# Minibinder substitutions against MopA

The binder covers a patch of the molybdenum-pterin-binding protein MopA, from Bacteroidota, made up of short helices and adjoining loops. Leucines and glycines lie among several lysines there, with an arginine and a tryptophan nearby.

Target sequence: MGNHCKGLCNFTPKINKTKTMSSFTVKSRIWIESSKGIYLGYGKIALLEKISETGSINSAAKELGLSYKKAWKLIESMNAQSTSPLVKTETGGKGGGGTVVTKAGLKAIKAFNKLDKKCKKALAKEFKKLNF

The starting design is a helical minibinder of 93 residues that meets this surface mainly through helix 1, the loop after it, and helix 3.

Starting sequence: SEEERRRAREELQDLRDDHIVAAMEQPPRTEEEGRERIEELRRKMMRAVREGLVSEEEVEQMLRELERKIVRNLKEDPEMAEMIRRVFREVRQ

A model of the two together, with the target as the first chain:
């Protein structure tokens, strides 16, 4: 493309700013289901991330604005649908017990976020081809 | 009774929390859809008011808290957060 409009159609990129006031964007959201229902979604992933950061279901629930009971219900739902629990409580030694996101839980967070990012990138790429 | 009132508050809190989770997982696609969700929730809460189980002031506080919590969880999507704020303003009118 570079040559057939080179002298007349080519102008300095820094002065050719595209207006996007009426442009369209494509949006998407994902969730993963099992035969039992929704396994993972943005809410459950956010809960897992906060538990991993704080080490506490109660603290994670507070940061998301959820009751402890609701947070535990979400955890039970995920664990019931998983081969290995994503969250478990551990009996503590010194320092007391705590809540941990298991290796399976950390893997689920990473996998969900990677899938979401790839889907959004692919949709944006294909959307550009459609000339909306 | 006091036990009935306590259970009613717990049930309404659970319904409110469902909306927080839903906003993170599947936010409304339009202001109208958002309005319908919150109006339905408000109608359920107002049934509890008519039954003498909670006060109108408690319902209004629960709805204000719901708005704050949803908006806080949408910090990375300011356009959606602003739509949510508009939804709650409309329901309050």
């Amino acid at each position: 493309m570079g040559n057939h409009c080179k002298g007349l159609c080519n102008f300095t990129p820094k002065i050719n700013k595209t207006k996007t006031m009426s442009s369209f964007t494509v949006k998407s959201r994902i969730w993963i289901e099992s035969s039992k229902g929704i396994y993972l979604g943005y809410g459950k992933i956010a809960l897992l991330e906060k538990i991993s950061e704080t080490g506490s279901i109660n603290s994670a629930a507070k940061e998301l604005g959820l009751s402890y009971k609701k947070a535990w219900k979400l955890i039970e739902s995920m664990n019931a649908q998983s081969t290995s629990p994503l969250v478990k409580t551990e009996t503590g030694g010194k320092g007391g017990g705590g809540t941990v996101v298991t290796k399976a839980g950390l893997k689920a967070i990473k996998a969900f976020n990677k899938l979401d990012k790839k889907c959004k990138k692919a949709l944006a790429k294909e959307f550009k081809k459609l000339n909306f | 009774s006091e036990e009935e009132r306590r259970r009613a508050r717990e049930e309404l809190q659970d319904l409110r929390d469902d909306h927080i989770v839903a906003a993170m997982e599947q936010p409304p696609r339009t202001e109208e859809e958002g309005r319908e969700r919150i109006e339905e929730l408000r109608r359920k809460m107002m049934r509890a008011v008519r039954e003498g189980l909670v006060s109108e002031e408690e319902v209004e506080q629960m709805l204000r808290e719901l708005e704050r919590k949803i908006v806080r969880n949408l910090k990375e999507d300011p356009e959606m957060a602003e739509m949510i704020r508009r939804v709650f303003r409309e329901v309050r009118q």

All structures and changes in binding described here come from computation, not from measurement. Each round applies substitutions to the template, meaning the best design so far. Residues belong to the binder unless marked as the target's.

Round 1. With D17E and N73T, computed binding goes down. In helix 1, Glu17 keeps the hydrogen bonds that Asp17 makes to target Ser67. In helix 3, Asn73 rests against target Leu64 and bonds to its backbone, whereas Thr73 makes no lasting contact. Glu25 also loses its backbone bond to target Arg29. These losses may explain the result, but neither substitution is tested alone.

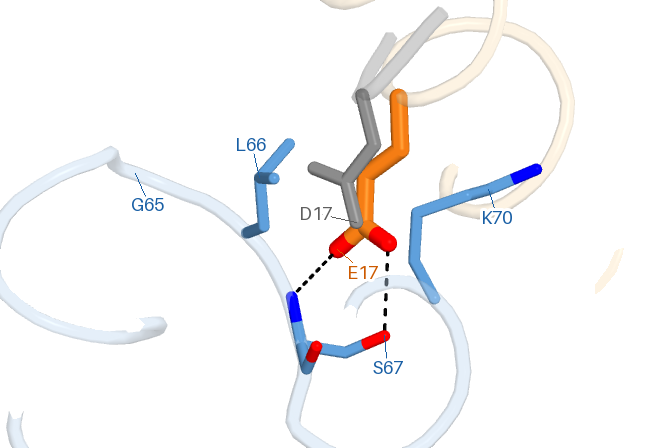
D17E beside target Leu66, Ser67 and Lys70, with the old side chain gray, the new one orange and target residues blue. The close-ups each come from a single predicted structure, whose polar contacts are dashed; only those that persist from model to model count as bonds in the text.

Round 2. E36R leaves predicted affinity about the same. This helix 2 position has no steady contact with the target as either residue, which probably explains why reversing its charge matters so little. The starting design remains the template.

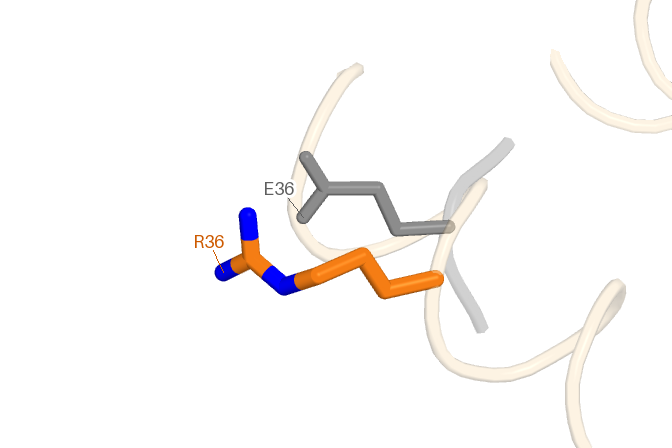
E36R, with no target residue near enough to draw.

Round 3. The design with R16M and E76K far outperforms the template in silico, and both substitutions are carried forward. Neither position 16 in helix 1 nor position 76 in a loop holds a contact with the target, before or after. Asp14 switches its salt bridge from target Lys70 to target Lys69, but the contacts do not account for so large a gain.

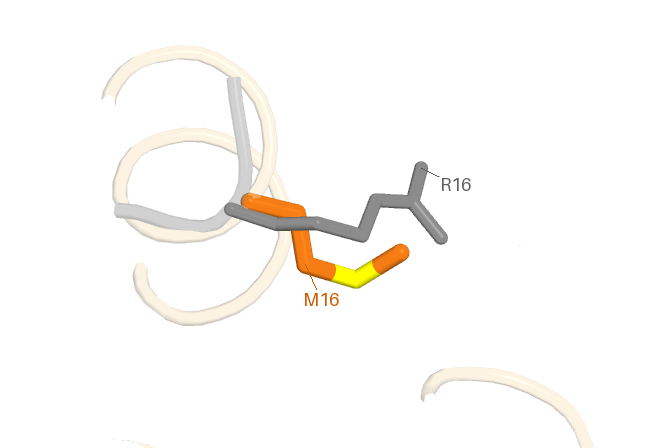
R16M, with no target residue within drawing range.

Round 4. Predicted affinity is much lower with E25D, N73E and E79M. In the template, Glu25 lies against target Gly41 and Gly43, Asn73 bonds to the backbone of target Leu64, and Glu79 in helix 4 pairs with target Lys27. The variant cannot be placed reliably on the target, so there are no new contacts to show which substitution is responsible.

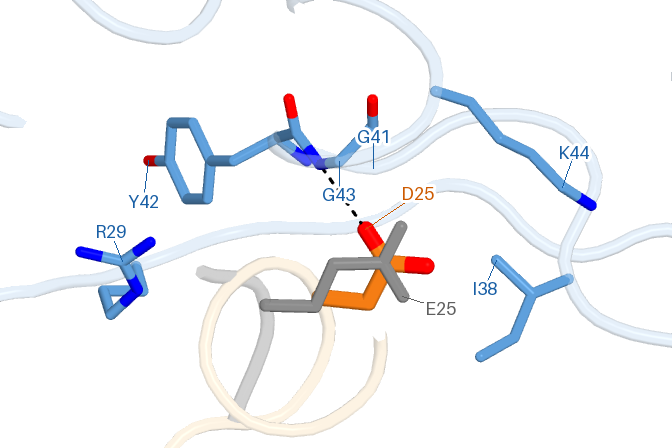
E25D near target Arg29 and the stretch from Gly41 to Lys44.

Round 5. With E25D alone, computed binding goes up, and Asp25 joins the template. This helix 1 residue keeps its backbone bond to target Arg29. It trades packing on target Gly41 and Gly43 and a bond to the backbone of target Lys44 for hydrogen bonds to the backbone of target Tyr42 and Gly43. A shorter carboxylate side chain may sit more comfortably at the start of this target helix. The drop in round 4 therefore seems to involve N73E, E79M or both.

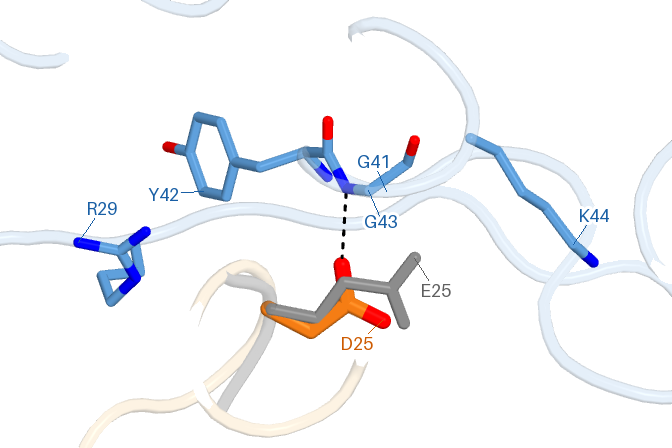
E25D with target Arg29, Tyr42, Gly43 and Lys44.

Round 6. D14E, D18N and V21M together give higher predicted affinity, and all three helix 1 substitutions are kept. Val21 touches only target Leu66, while Met21 also reaches target Gly43 and Leu74, plausibly filling a nonpolar hollow more completely. Glu14 forms a salt bridge with target Lys73 in place of target Lys69, and Asn18 replaces a salt bridge to target Lys70 with a hydrogen bond. Gln13 also settles against target Ser67. The gain cannot be assigned to any one substitution.

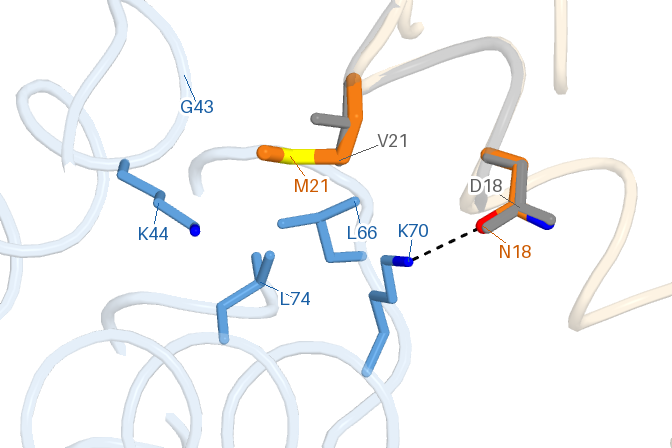
V21M and D18N among target Gly43, Leu66, Lys70 and Leu74.

Round 7. The combination of Q13Y, P27E and K69S underperforms in silico. Tyr13 gives up the contact with target Ser67, and Ser69 in helix 3 only grazes target Leu64 and Gly65, where the longer lysine lies against that glycine. Loop residue Glu27 still meets target Arg29, but Met24 and Asp25 lose their backbone bonds to it, which may be part of the cost.

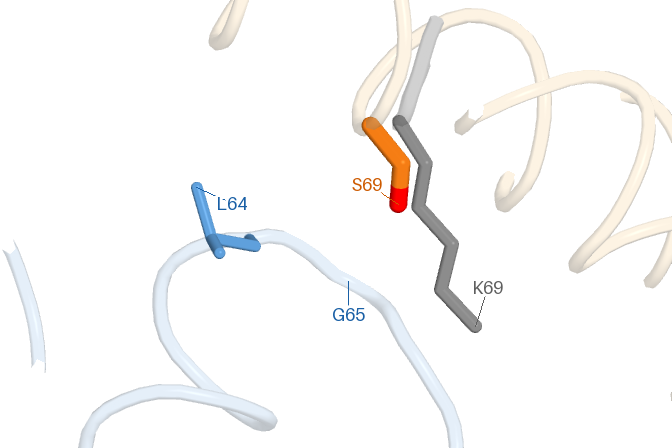
K69S next to target Leu64 and Gly65.

Round 8. D25Y sends computed binding sharply down. The bonds from position 25 to target Arg29, Tyr42 and Gly43 disappear, and the binder shifts to a pose in which Tyr25 merely brushes target Glu76. An aromatic ring is probably too bulky for a site where aspartate tucks against the target backbone.

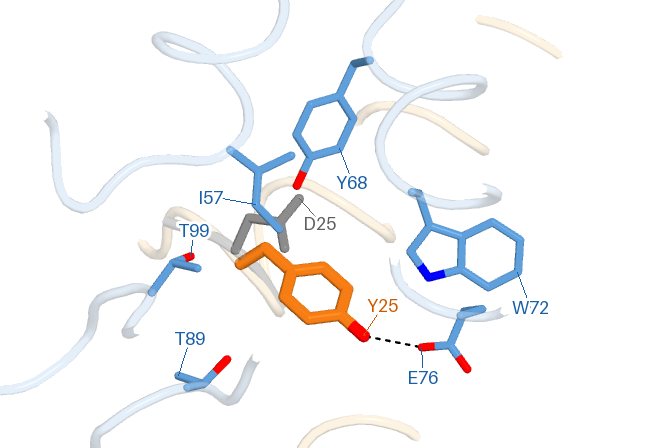
D25Y, with the old binder laid onto the new pose, near target Tyr68, Trp72 and Glu76.

Round 9. Predicted affinity holds roughly level with L15A, H19Q and R72K, and the template is unchanged. Positions 15 and 19 in helix 1 make no stable target contact in either form. In helix 3, Arg72 bonds to the backbone of target Lys62 and Glu63, and Lys72 retains the latter bond. Another long, basic hydrogen-bond donor appears to be adequate here.

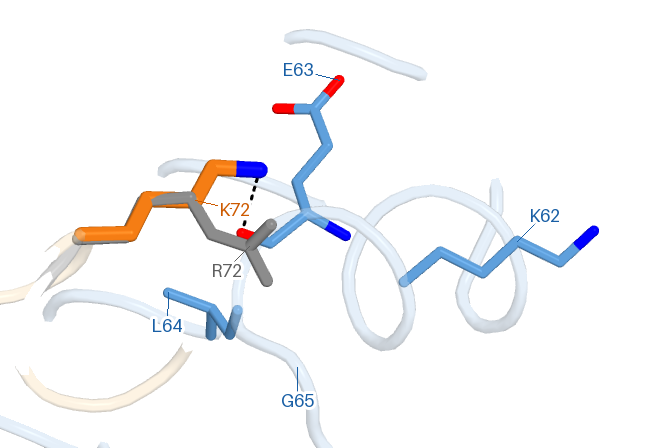
R72K alongside target Lys62 through Gly65.

Round 10. N18E with P27Q lowers predicted affinity. Asn18 hydrogen-bonds to target Lys70, but Glu18 hardly reaches it despite the complementary charge. Gln27 lies against target Arg29 as proline does, while Met24 loses its backbone bond to that arginine. The same bond goes in round 7, suggesting that the rigid proline helps position the end of helix 1.

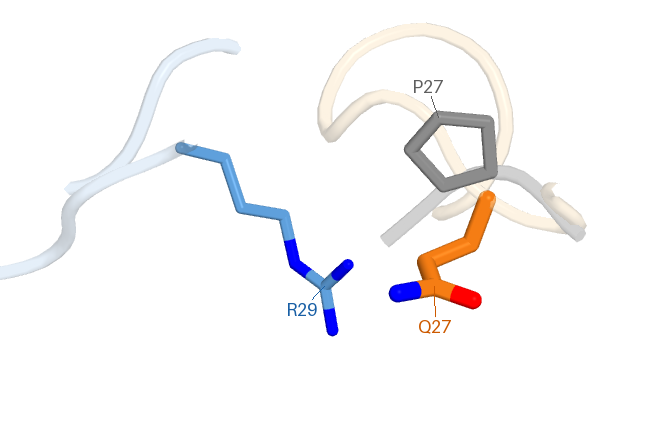
P27Q beside target Arg29.

Round 11. After D17A and Q26M, computed binding goes far down. Ala17 still touches target Leu66, but loses the hydrogen bonds to target Ser67 and the packing against target Ser67 and Lys70. Arg72 also lets go of the target backbone. In the loop, Met26 makes firmer contact with target Trp31 than glutamine does. The missing carboxylate is the likelier cause, though it is not isolated here.

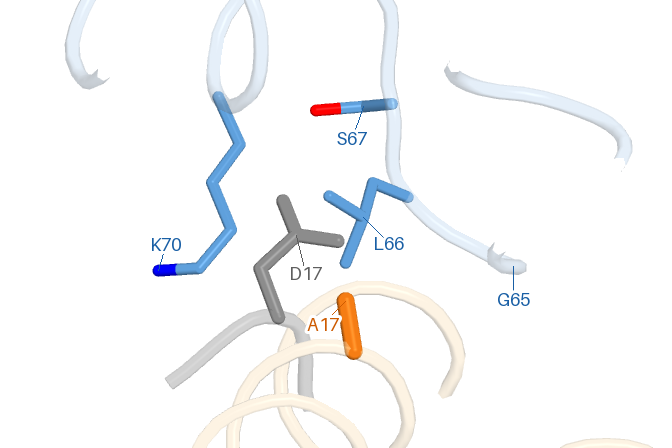
D17A facing target Leu66, Ser67 and Lys70.

Round 12. A variant carrying D17N, K69L and R72V underperforms by a wide margin in silico. Asn17 preserves the hydrogen bonds to target Ser67, and Leu69 still covers target Gly65. Val72 has no side-chain donor and loses the bonds to the backbone of target Lys62 and Glu63. That loss may matter, as may removing the negative charge at position 17 near target Lys70.

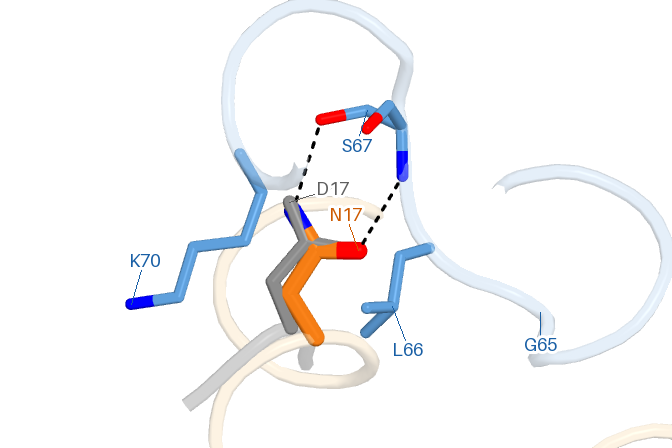
D17N with target Leu66, Ser67 and Lys70.

Round 13. Predicted affinity is lower for M21V plus T30D. Valine keeps the contact with target Leu66 but falls short of target Gly43 and Leu74. Loop position 30 has no steady target contact either way, so the shorter reach at position 21 is the more plausible explanation, in line with round 6.

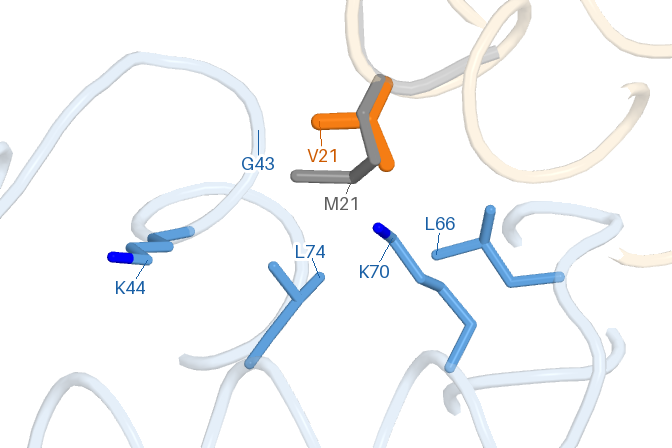
M21V among target Gly43, Leu66 and Leu74.

Round 14. Q13R makes no clear difference to computed binding and is not carried forward. Arg13 lacks the contact that glutamine makes with target Ser67, and Asp17 no longer leans on target Leu66. Neither contact seems to contribute much.

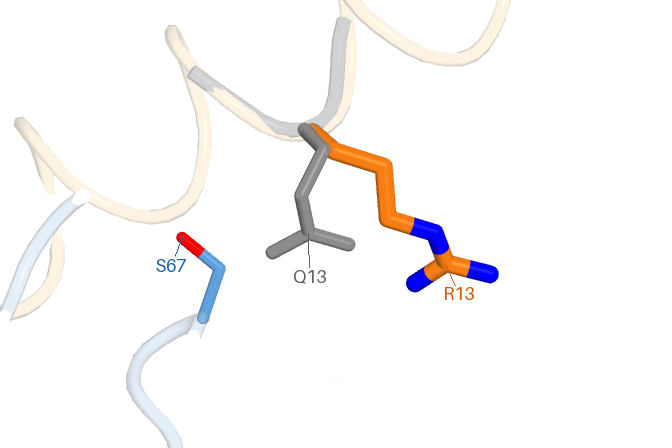
Q13R near target Ser67.

Round 15. With D17Y, predicted affinity is far lower. Asp17 fits against target Leu66, Ser67 and Lys70 and bonds to both the backbone and side chain of the serine. With tyrosine, no dependable bound arrangement emerges. This single substitution suggests that a large, neutral ring cannot stand in for a compact carboxylate at this loop.

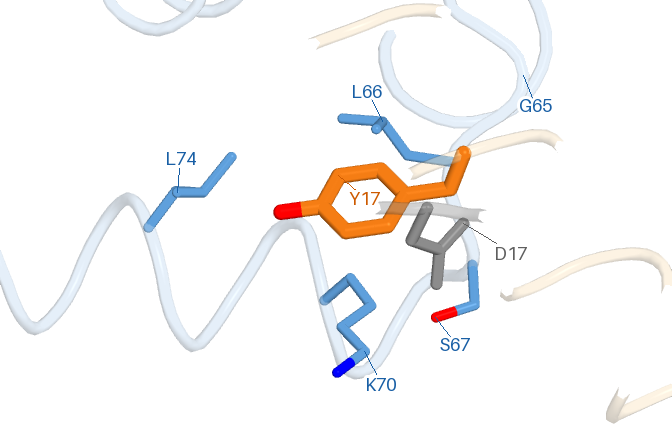
D17Y with target Leu66, Ser67, Lys70 and Leu74.

Round 16. E14F and K69L bring computed binding down. Phe14 loses the salt bridge to target Lys73 and finds no lasting contact in return, while Leu69 lies on target Gly65 as lysine does. The lost charge pair is the more evident explanation, although an effect of Leu69 cannot be excluded.

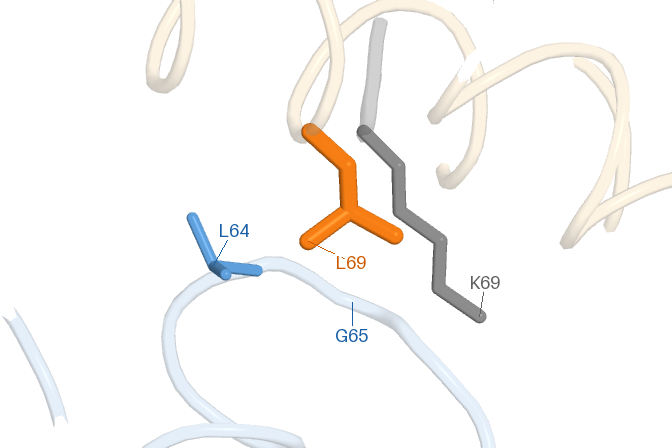
K69L beside target Leu64 and Gly65.

Round 17. I20M underperforms the template in silico. Both side chains reach from helix 1 to target Leu66. Nearby, Asp17 loses its contact with that leucine, and binder Lys69 takes over from Arg72 in bonding to the backbone of target Lys62. These small changes do not clearly explain the outcome; the stiffer, branched isoleucine may simply fit better.

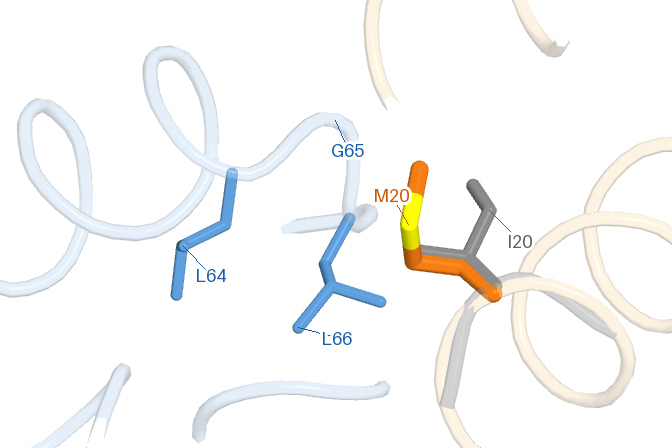
I20M near target Leu64, Gly65 and Leu66.

Round 18. Computed binding falls steeply with M21S, P27A and R72A. Ser21 touches target Leu74 but not target Gly43 or Leu66, and Ala72 loses the bonds to the backbone of target Lys62 and Glu63. Ala27 stays against target Arg29. A small polar residue among leucines and a missing donor in helix 3 could both contribute.

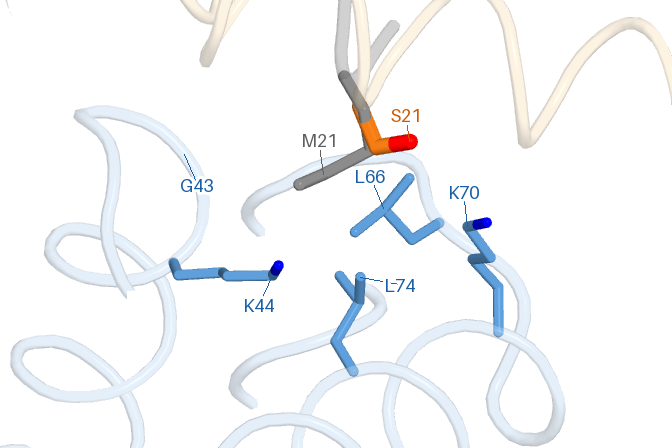
M21S among target Gly43, Leu66 and Leu74.

Round 19. M16R, D25E and E67D give much lower predicted affinity. Arg16 only skims target Gly65, and position 67 in helix 3 has no steady contact before or after. Glu25 keeps the bonds that aspartate makes and adds contacts with target Gly41, Gly43 and Lys44, yet Arg72 loses its hold on the target backbone. Undoing substitutions kept in rounds 3 and 5 probably contributes, and the advantage of Asp25 seems to lie in fit more than in which bonds it forms.

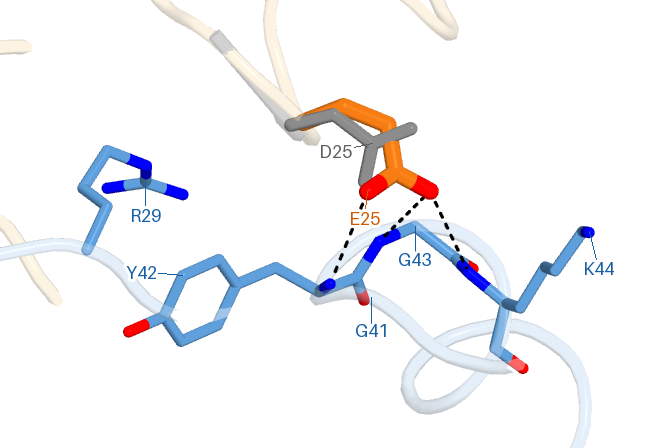
D25E with target Arg29 and the stretch from Gly41 to Lys44.

The best design overall is the one made in round 6, carrying D14E, R16M, D18N, V21M, E25D and E76K. Its predicted affinity is far higher than that of the starting design, and its interface is modelled with confidence.

Final sequence: SEEERRRAREELQELMDNHIMAAMDQPPRTEEEGRERIEELRRKMMRAVREGLVSEEEVEQMLRELERKIVRNLKKDPEMAEMIRRVFREVRQ

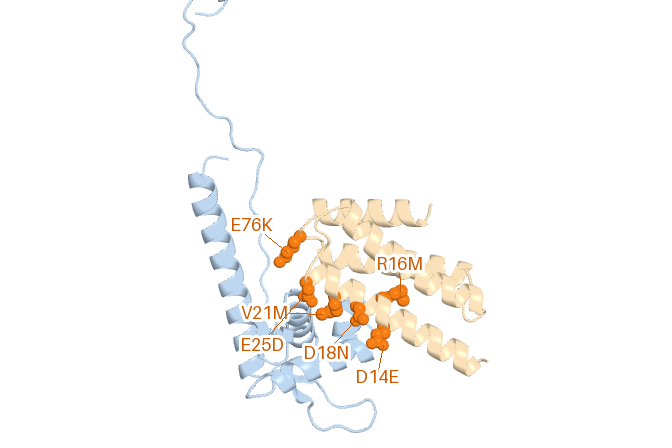
The whole final complex, with the target pale blue, the binder pale orange and side chains that differ from the start as orange spheres.

The predictions favor a binder whose helix 1 places short acidic side chains against exposed target backbone: Asp17 at target Ser67, and Asp25 at target Tyr42 and Gly43. Between them they favor nonpolar packing, with branched Ile20 on target Leu66 and the longer Met21 extending to target Gly43 and Leu74.

Support for the other positions comes from combined substitutions and is less direct. It points to Glu14 and Asn18 facing target Lys73 and Lys70, Pro27 beside target Arg29, and hydrogen-bond donors in helix 3 (arginine or lysine at 72, asparagine at 73) along the backbone of target Lys62 to Leu64. Met16 and Lys76 are favored as a pair, for reasons the contacts do not reveal. The predictions argue most clearly against tyrosine at 17 or 25, and also disfavor methionine at 20 and designs that neutralize 17, shorten 21 or remove the donor at 72.